A minibinder against a putative pyridoxamine 5'-phosphate oxidase domain

A tryptophan on a beta strand, with hydrophobic helix and loop residues nearby, marks the binding site on this pyridoxamine 5'-phosphate oxidase putative domain-containing protein from Candidatus Schekmanbacteria. The structures and binding effects described here are a prediction model's presumably reasonable guesses, and none was measured.

Target: MAKQMTEKEIETLLNELYEGTLMLVDSDRPYGVVCWYCFNGKDIWLGLLPQGRKFECMKKNPNAAFTVFKATDDGWSSVFAEGRIEQVKDREGILIGMKLAAEKYKVPQEVLEAQVEKSAKTPDKSMTFRIKVEKLSGRKSY

Starting binder, 69 residues: MKLTKLQKAVIKLIEKLVEYRKEGDEKKAIQSMYAIALYAYINPDFKSSISDEEYREAYESVLKSPLFQ

Structure prediction before any mutation:
């Protein structure tokens, strides 16, 4: 049987892992892609190319989910987030996402600054996305 | 050709990626890959500026990362 994770356990797992699966709605079909992400205690922040099938899906239907999974010799843990995804196009929001990434992924200041500057000049090409989380739960093995 | 300050920082990230992979440090390798990928998105022609074959191969592996799906 699985049991419910506490808020602290959920946050710890989300901050520990680097990859998760973004789930989108493609009309009447599910569609998923593996992503790198950050968690700021509330929302899931994603780095994605603003192109391709995933981008078309979210433009038509912003409903999204995100899941991470960890397996060890001692058991497993899984987090499930549900909400609405959006491309972040404003400088302030992009900077928030980039600062989260810089801390988690150790992005050098020079690279961070170049990315923020490029995104500010071409907001439609911003690679900063955010799932505004409405439901967040976790399960783990006994 | 002289590399910019930014390009020198990216070369150091590539050097670290190669080292972390040899050491088996998966977390630090992912961190390096993420930072390199951010630069690759804004400067897609940078691959041609990498002369070292081992560094070029490491850079190309970043282009196959989840960010570029």
């Amino acid at each position: 049987m699985a049991k419910q994770m506490t808020e602290k356990e959920i946050e710890t797992l989300l901050n520990e892992l680097y990859e998760g699966t973004l789930m989108l709605v493609d009309s009447d079909r599910p569609y998923g892609v593996v992503c790198w992400y950050c968690f700021n205690g509330k929302d899931i922040w994603l780095g994605l190319l603003p192109q391709g099938r995933k981008f078309e899906c979210m433009k038509k239907n912003p409903n999204a989910a995100f899941t991470v999974f960890k397996a060890t010799d001692d058991g497993w843990s899984s987090v499930f987030a549900e909400g609405r995804i959006e491309q972040v196009k404003d400088r302030e929001g992009i900077l928030i996402g980039m600062k989260l990434a810089a801390e988690k992924y150790k992005v050098p200041q020079e690279v961070l600054e170049a990315q923020v500057e490029k995104s500010a000049k071409t907001p439609d090409k911003s690679m900063t996305f955010r799932i505004k989380v409405e439901k967040l739960s976790g399960r783990k093995s006994y | 050709m002289k590399l910019t300050k930014l390009q020198k920082a990216v070369i150091k990230l590539i050097e670290k990626l190669v080292e972390y992979r040899k050491e088996g440090d998966e977390k630090k390798a992912i961190q390096s890959m993420y930072a390199i990928a951010l630069y690759a998105y804004i400067n897609p022609d940078f691959k041609s500026s990498i002369s070292d074959e081992e560094y070029r191969e490491a850079y190309e592996s970043v282009l196959k990362s989840p960010l570029f799906q």

The binder laid its second helix across the target, with M33 and Y34 against that tryptophan, W36. Its first helix touched the target around P108 to V111, and its C-terminal loop ran along the strand carrying W36. All replacements below were in the binder.

Mutant 1 combined V to A at position 10, Y to N at 34, I to L at 42 and F to L at 68, and ranked far worse than the start. No reliable complex emerged. Binder Y34 had lain against target W36, A101, Y105 and V107, a hydrophobic patch that a small, polar asparagine would probably cover poorly, though the other replacements may have contributed.

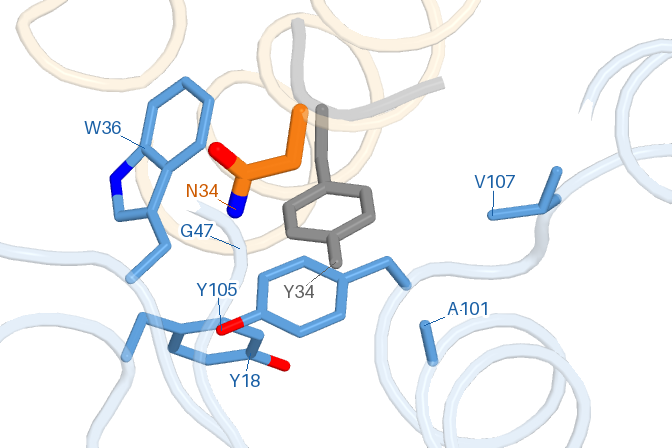
Y to N at 34, overlaid on the earlier pose near target W36, Y105 and V107, with old side chains gray, new ones orange and target residues blue. The close-ups each come from a single predicted structure, whose polar contacts are dashed; the text follows the consensus of the predictions, so the two can differ.

Mutant 2 carried Q to N at position 31, A to Q at 37, P to L at 66 and L to M at 67. Predicted binding was much weaker. In the second helix, binder Q31 had hydrogen-bonded to target Y18 and the K104 backbone; the shorter asparagine only touched Y105. Binder Q37 reached target W36, but loop positions 66 and 67 both lost their hold on it, so either region could be responsible.

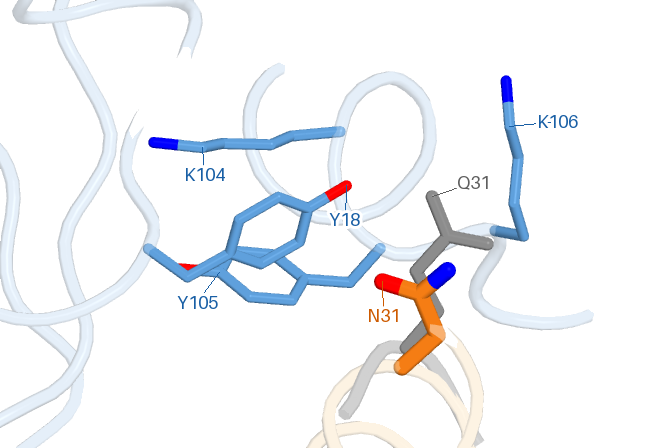
Q to N at 31, with target Y18, K104 and Y105.

Mutant 3, with I to T at position 30, Y to E at 41, L to K at 67 and Q to N at 69, was a far poorer predicted binder. Its placement was uncertain. Binder Y41 had rested on target L49, P50 and M127, and binder L67 on W36 and M127, so two charges were plausibly being forced onto greasy surfaces.

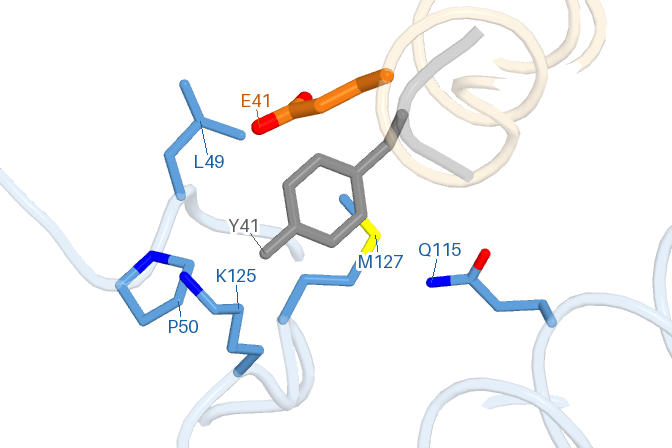
Y to E at 41, overlaid on the earlier pose near target L49, P50 and M127.

In mutant 4, I to V at position 30, Q to F at 31, Y to F at 34 and F to V at 68 together ranked far worse. The model found no convincing pose. Phenylalanine cannot make the side-chain hydrogen bonds of binder Q31, and valine offers target L49 less surface than binder F68 did. The loss of the hydroxyl at 34 could not be judged separately.

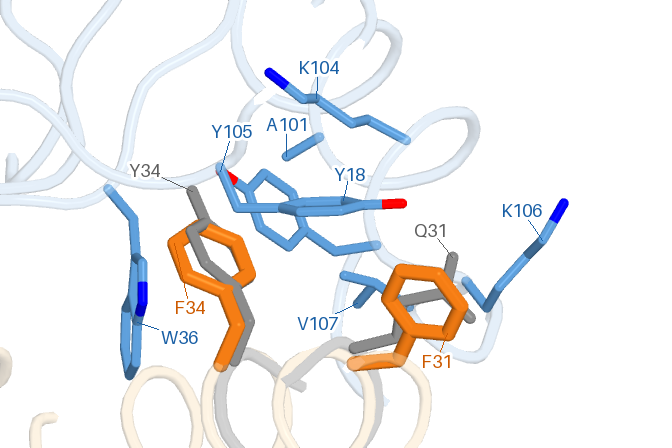
Y to F at 34 and Q to F at 31, with target Y18, W36 and Y105.

Mutant 5 paired A to V at position 9 with Y to I at 41, ranked better, and became the running best. In the first helix, alanine had only grazed target E110, whereas valine settled against P108. Binder I41 kept target L49 and M127 but gave up P50 and a hydrogen bond to the K125 backbone, and binder K5 and L38 also shed contacts. The new nonpolar packing at 9 may have outweighed those losses, but neither replacement was tried alone.

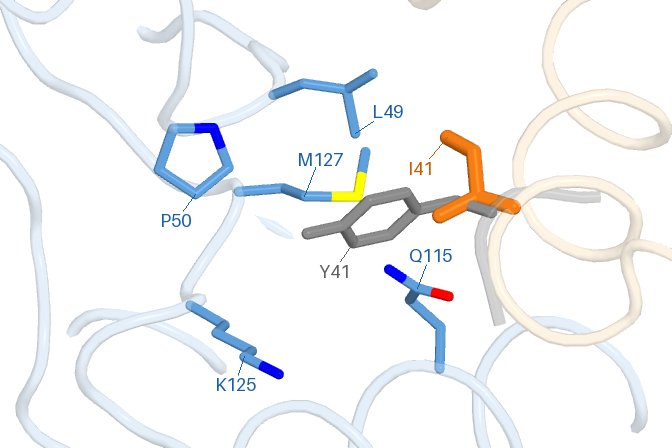
Y to I at 41, with target L49, K125 and M127.

Mutant 6, Y to V at position 39 and Y to A at 55, was predicted to bind worse than the running best. Binder V39 met target V111 more closely than the tyrosine had, and binder K5 and L38 gained contacts, so the interface did not explain the decline. Position 55, in the third helix, made no lasting target contact; its ring may have supported the binder's own fold.

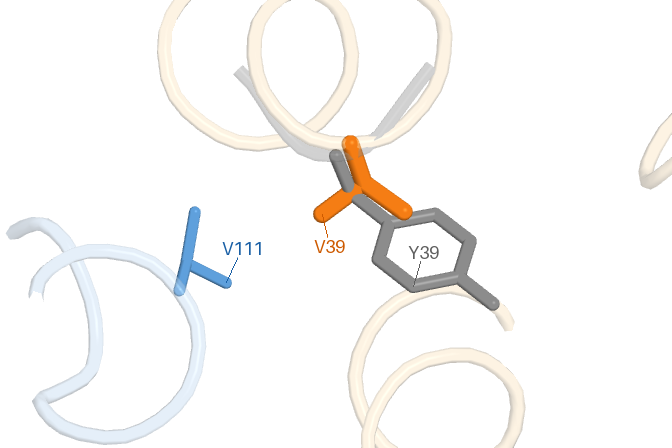
Y to V at 39, with target V111.

Mutant 7 brought I to T at position 30, I to V at 41, L to F at 67 and Q to N at 69. Predicted binding was stronger, and it became the running best. In the loop, binder F67 kept target W36 and G47 and added M127, suggesting that a ring filled this space better. Binder N69 preserved the hydrogen bonds to the target's V34 backbone and K54, V41 held target L49 and M127, and T30 stayed on target Y18 and W36 while releasing Y105. No single replacement could be credited. Still, T30 and N69 had also appeared in mutant 3, which pointed to the charges as its likelier problem.

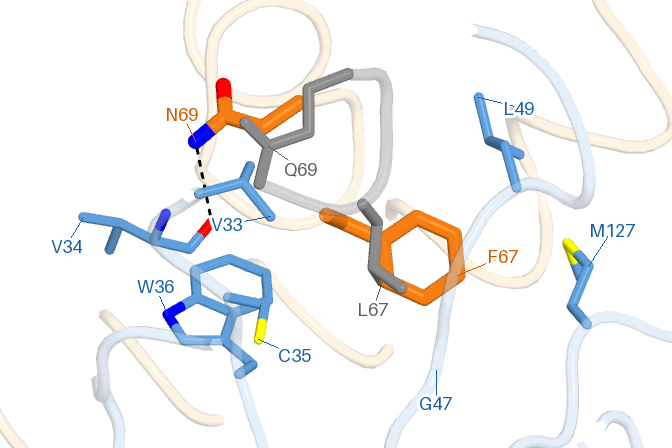
L to F at 67 and Q to N at 69, with target V34, W36, G47 and M127.

With F to W at position 67 and N to H at 69, mutant 8 ranked far worse. Binder W67 touched the same target residues as phenylalanine, but H69 lost V33 and both hydrogen bonds, and only brushed K54. The loop's end seems to need an amide, although crowding by the larger ring at 67 was not excluded.

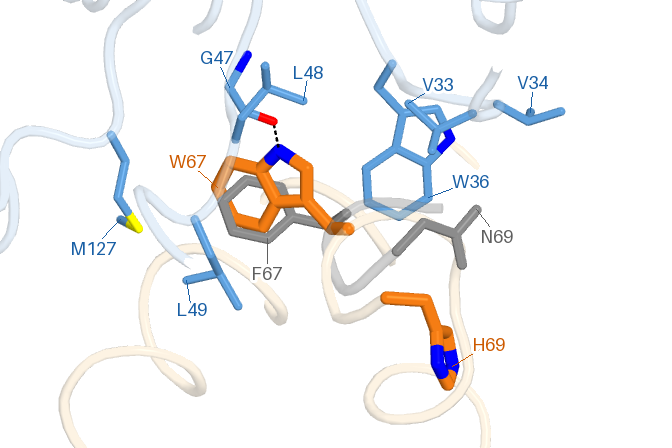
F to W at 67 and N to H at 69, with target V33, V34 and W36.

Mutant 9 had L to T at position 6, K to Y at 27, A to W at 35 and P to I at 66, a set predicted to be severely damaging. No dependable pose remained. Binder A35 had sat against target V107, probably with little room for an indole. The proline lying along target V34 to W36 also went, as did the leucine against E110 and V111.

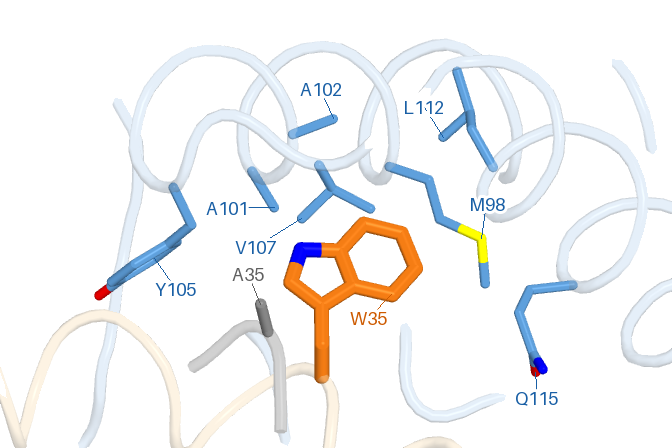
A to W at 35, with target A101, Y105 and V107.

Mutant 10, M to E at position 33 and A to S at 35, was predicted to bind far worse. The model could not place it with confidence. These second-helix residues had touched target W36 and V107 respectively, and both surfaces presumably prefer nonpolar partners to a carboxylate or hydroxyl.

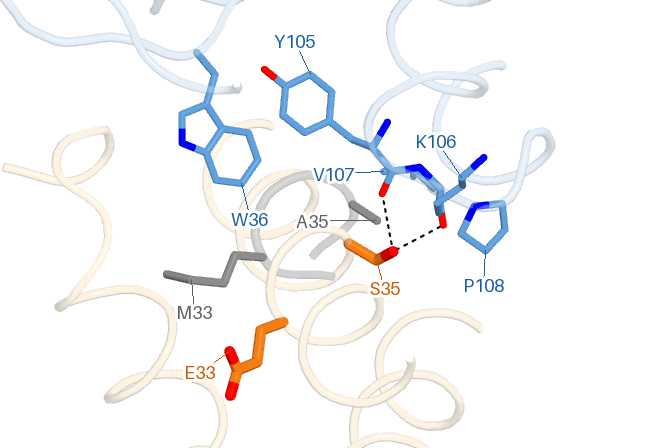
A to S at 35 and M to E at 33, with target W36 and V107.

Mutant 11 combined V to W at position 10, K to R at 27, Y to T at 34 and P to N at 66, and ranked far worse. Its pose was unresolved. Threonine is probably too short to span target W36 and Y105 as binder Y34 did, and removing P66 may have loosened the loop.

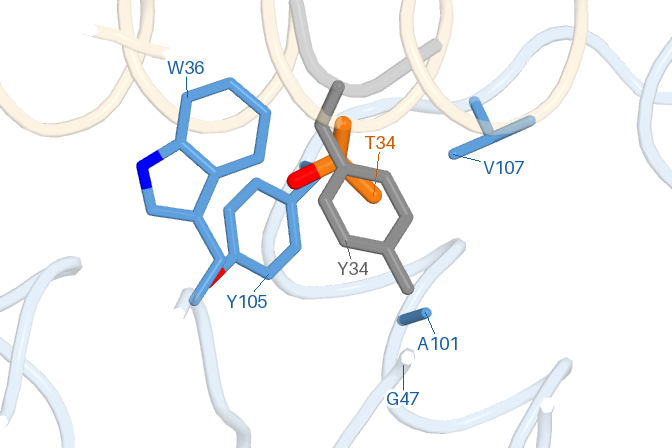
Y to T at 34, overlaid on the earlier pose near target W36 and Y105.

For mutant 12, M to E at position 33 and I to K at 42, predicted binding was much weaker. No trustworthy complex formed. Besides the charge next to target W36, a lysine replaced the isoleucine that had leaned on target A114 and K118, possibly bringing two positive charges together.

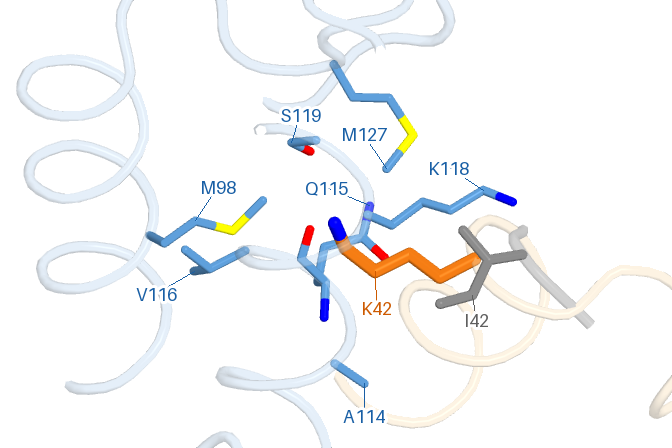
I to K at 42, overlaid on the earlier pose near target A114 and K118.

Mutant 13 carried L to R at position 13, Y to K at 34, L to Q at 38 and S to G at 65. It was a much poorer predicted binder, and had no settled pose. Three hydrophobic side chains facing target P108, W36 and V107 had become charged or polar, which would likely make them costly to bury.

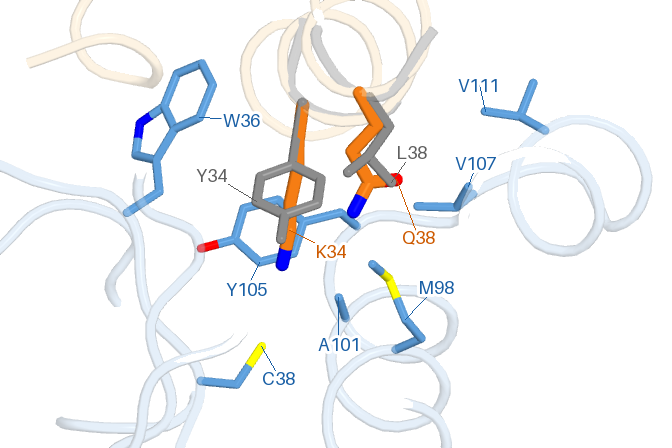
L to Q at 38 and Y to K at 34, overlaid on the earlier pose near target W36 and V107.

Mutant 14, with L to K at position 13, K to E at 27, L to W at 38 and V to L at 41, ranked far worse. Its docking was uncertain. A charge again replaced the leucine on target P108, and tryptophan may have overfilled the space binder L38 occupied by target V107 and Q115.

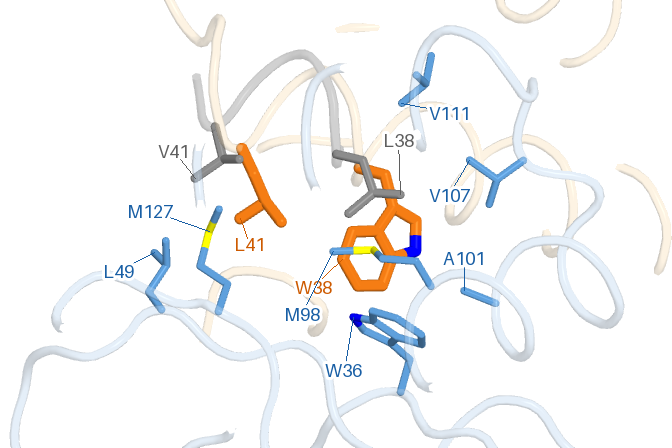
L to W at 38 and V to L at 41, with target L49, V107 and M127.

In mutant 15, K to V at position 27, Y to Q at 34, A to G at 35 and F to E at 68 were jointly predicted to be very damaging. No credible pose was found. The rings that had covered target W36 and L49 were gone, and glycine may have destabilized the second helix.

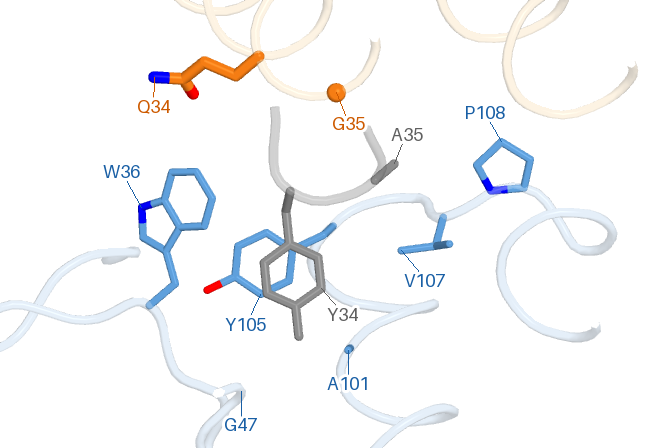
Y to Q at 34 and A to G at 35, overlaid on the earlier pose near target W36 and V107.

Mutant 16, Y to L at position 39 and S to L at 65, was predicted to bind far worse. The binder shifted: L39 met target V107 and Y34 moved toward target Y18 and E19, while binder L6, L13 and K27 lost contacts. Binder L65 no longer held target W36 as serine had, perhaps because the loop could not accommodate its bulk.

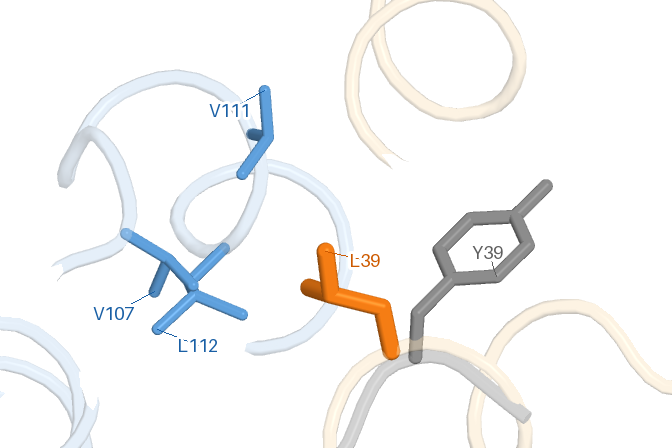
Y to L at 39, with the old binder overlaid on the new pose near target V107 and V111.

Mutant 17 paired M to E at position 33 with K to N at 64 and ranked far worse. Its placement was unreliable. Binder K64, in the third helix, had made no persistent target contact, making glutamate beside target W36 the likelier cause, consistent with mutants 10 and 12.

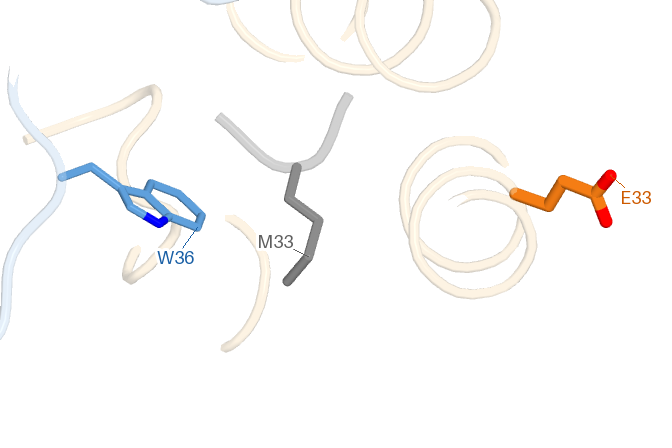
M to E at 33, overlaid on the earlier pose near target W36.

Mutant 18 had I to V at position 14, V to Y at 41, F to L at 67 and N to Q at 69, and was predicted to bind worse. Binder Y41 recovered its hydrogen bond to the target's K125 backbone, L38 and I42 gained contacts, and the loop kept its partners, though T30 left target W36. The contacts did not readily explain the drop. Position 14 lay outside the interface, so packing within the binder may have mattered.

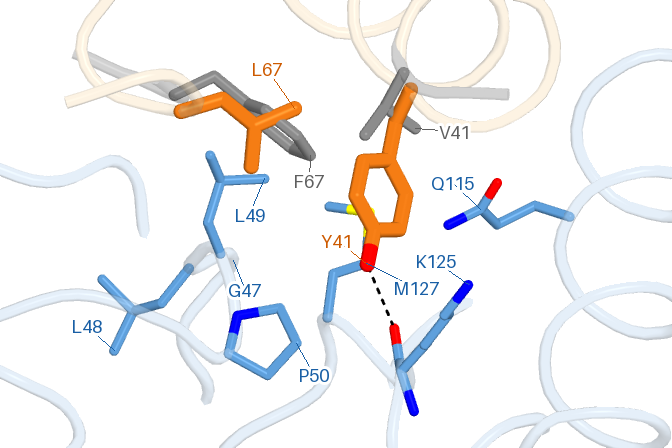
F to L at 67 and V to Y at 41, with target G47, L49, K125 and M127.

Mutant 7 was the overall best, ranking far better than the start with a confidently predicted interface. It carried V9, T30, V41, F67 and N69.

Final binder: MKLTKLQKVVIKLIEKLVEYRKEGDEKKATQSMYAIALYAVINPDFKSSISDEEYREAYESVLKSPFFN

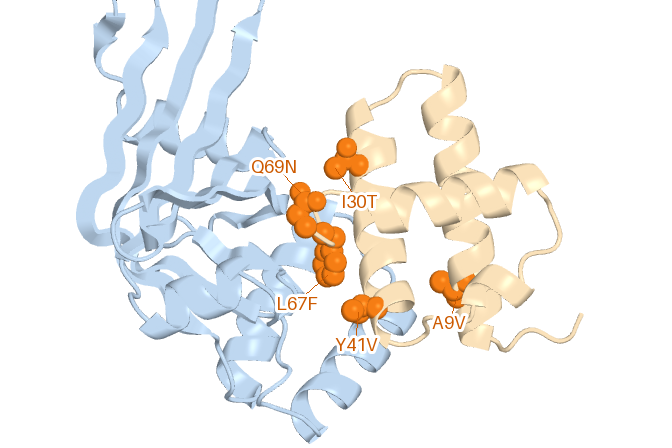
The final complex, target pale blue and binder pale orange, with side chains that differ from the start as orange spheres.

The predictions favor enclosing target W36 with uncharged side chains: methionine at binder position 33, tyrosine at 34, and serine, proline and phenylalanine at 65 to 67. They favor aliphatic residues at 6, 9 and 13 along target P108 to V111, alanine at 35 and leucine at 38 against V107, and isoleucine at 42 by A114. Target L49 appears to suit a compact branched residue at 41 and phenylalanine at 68. The preferred polar anchors are glutamine at 31, bonding to target Y18 and the K104 backbone, and an amide at 69, bonding to the V34 backbone.

Because replacements always came in groups, these preferences are inferences. The predictions argue against charges on the hydrophobic face, especially glutamate at 33, against smaller or more polar residues at 34, and against extra bulk at 35, 38 or 65. Added contacts alone did not guarantee stronger predicted binding.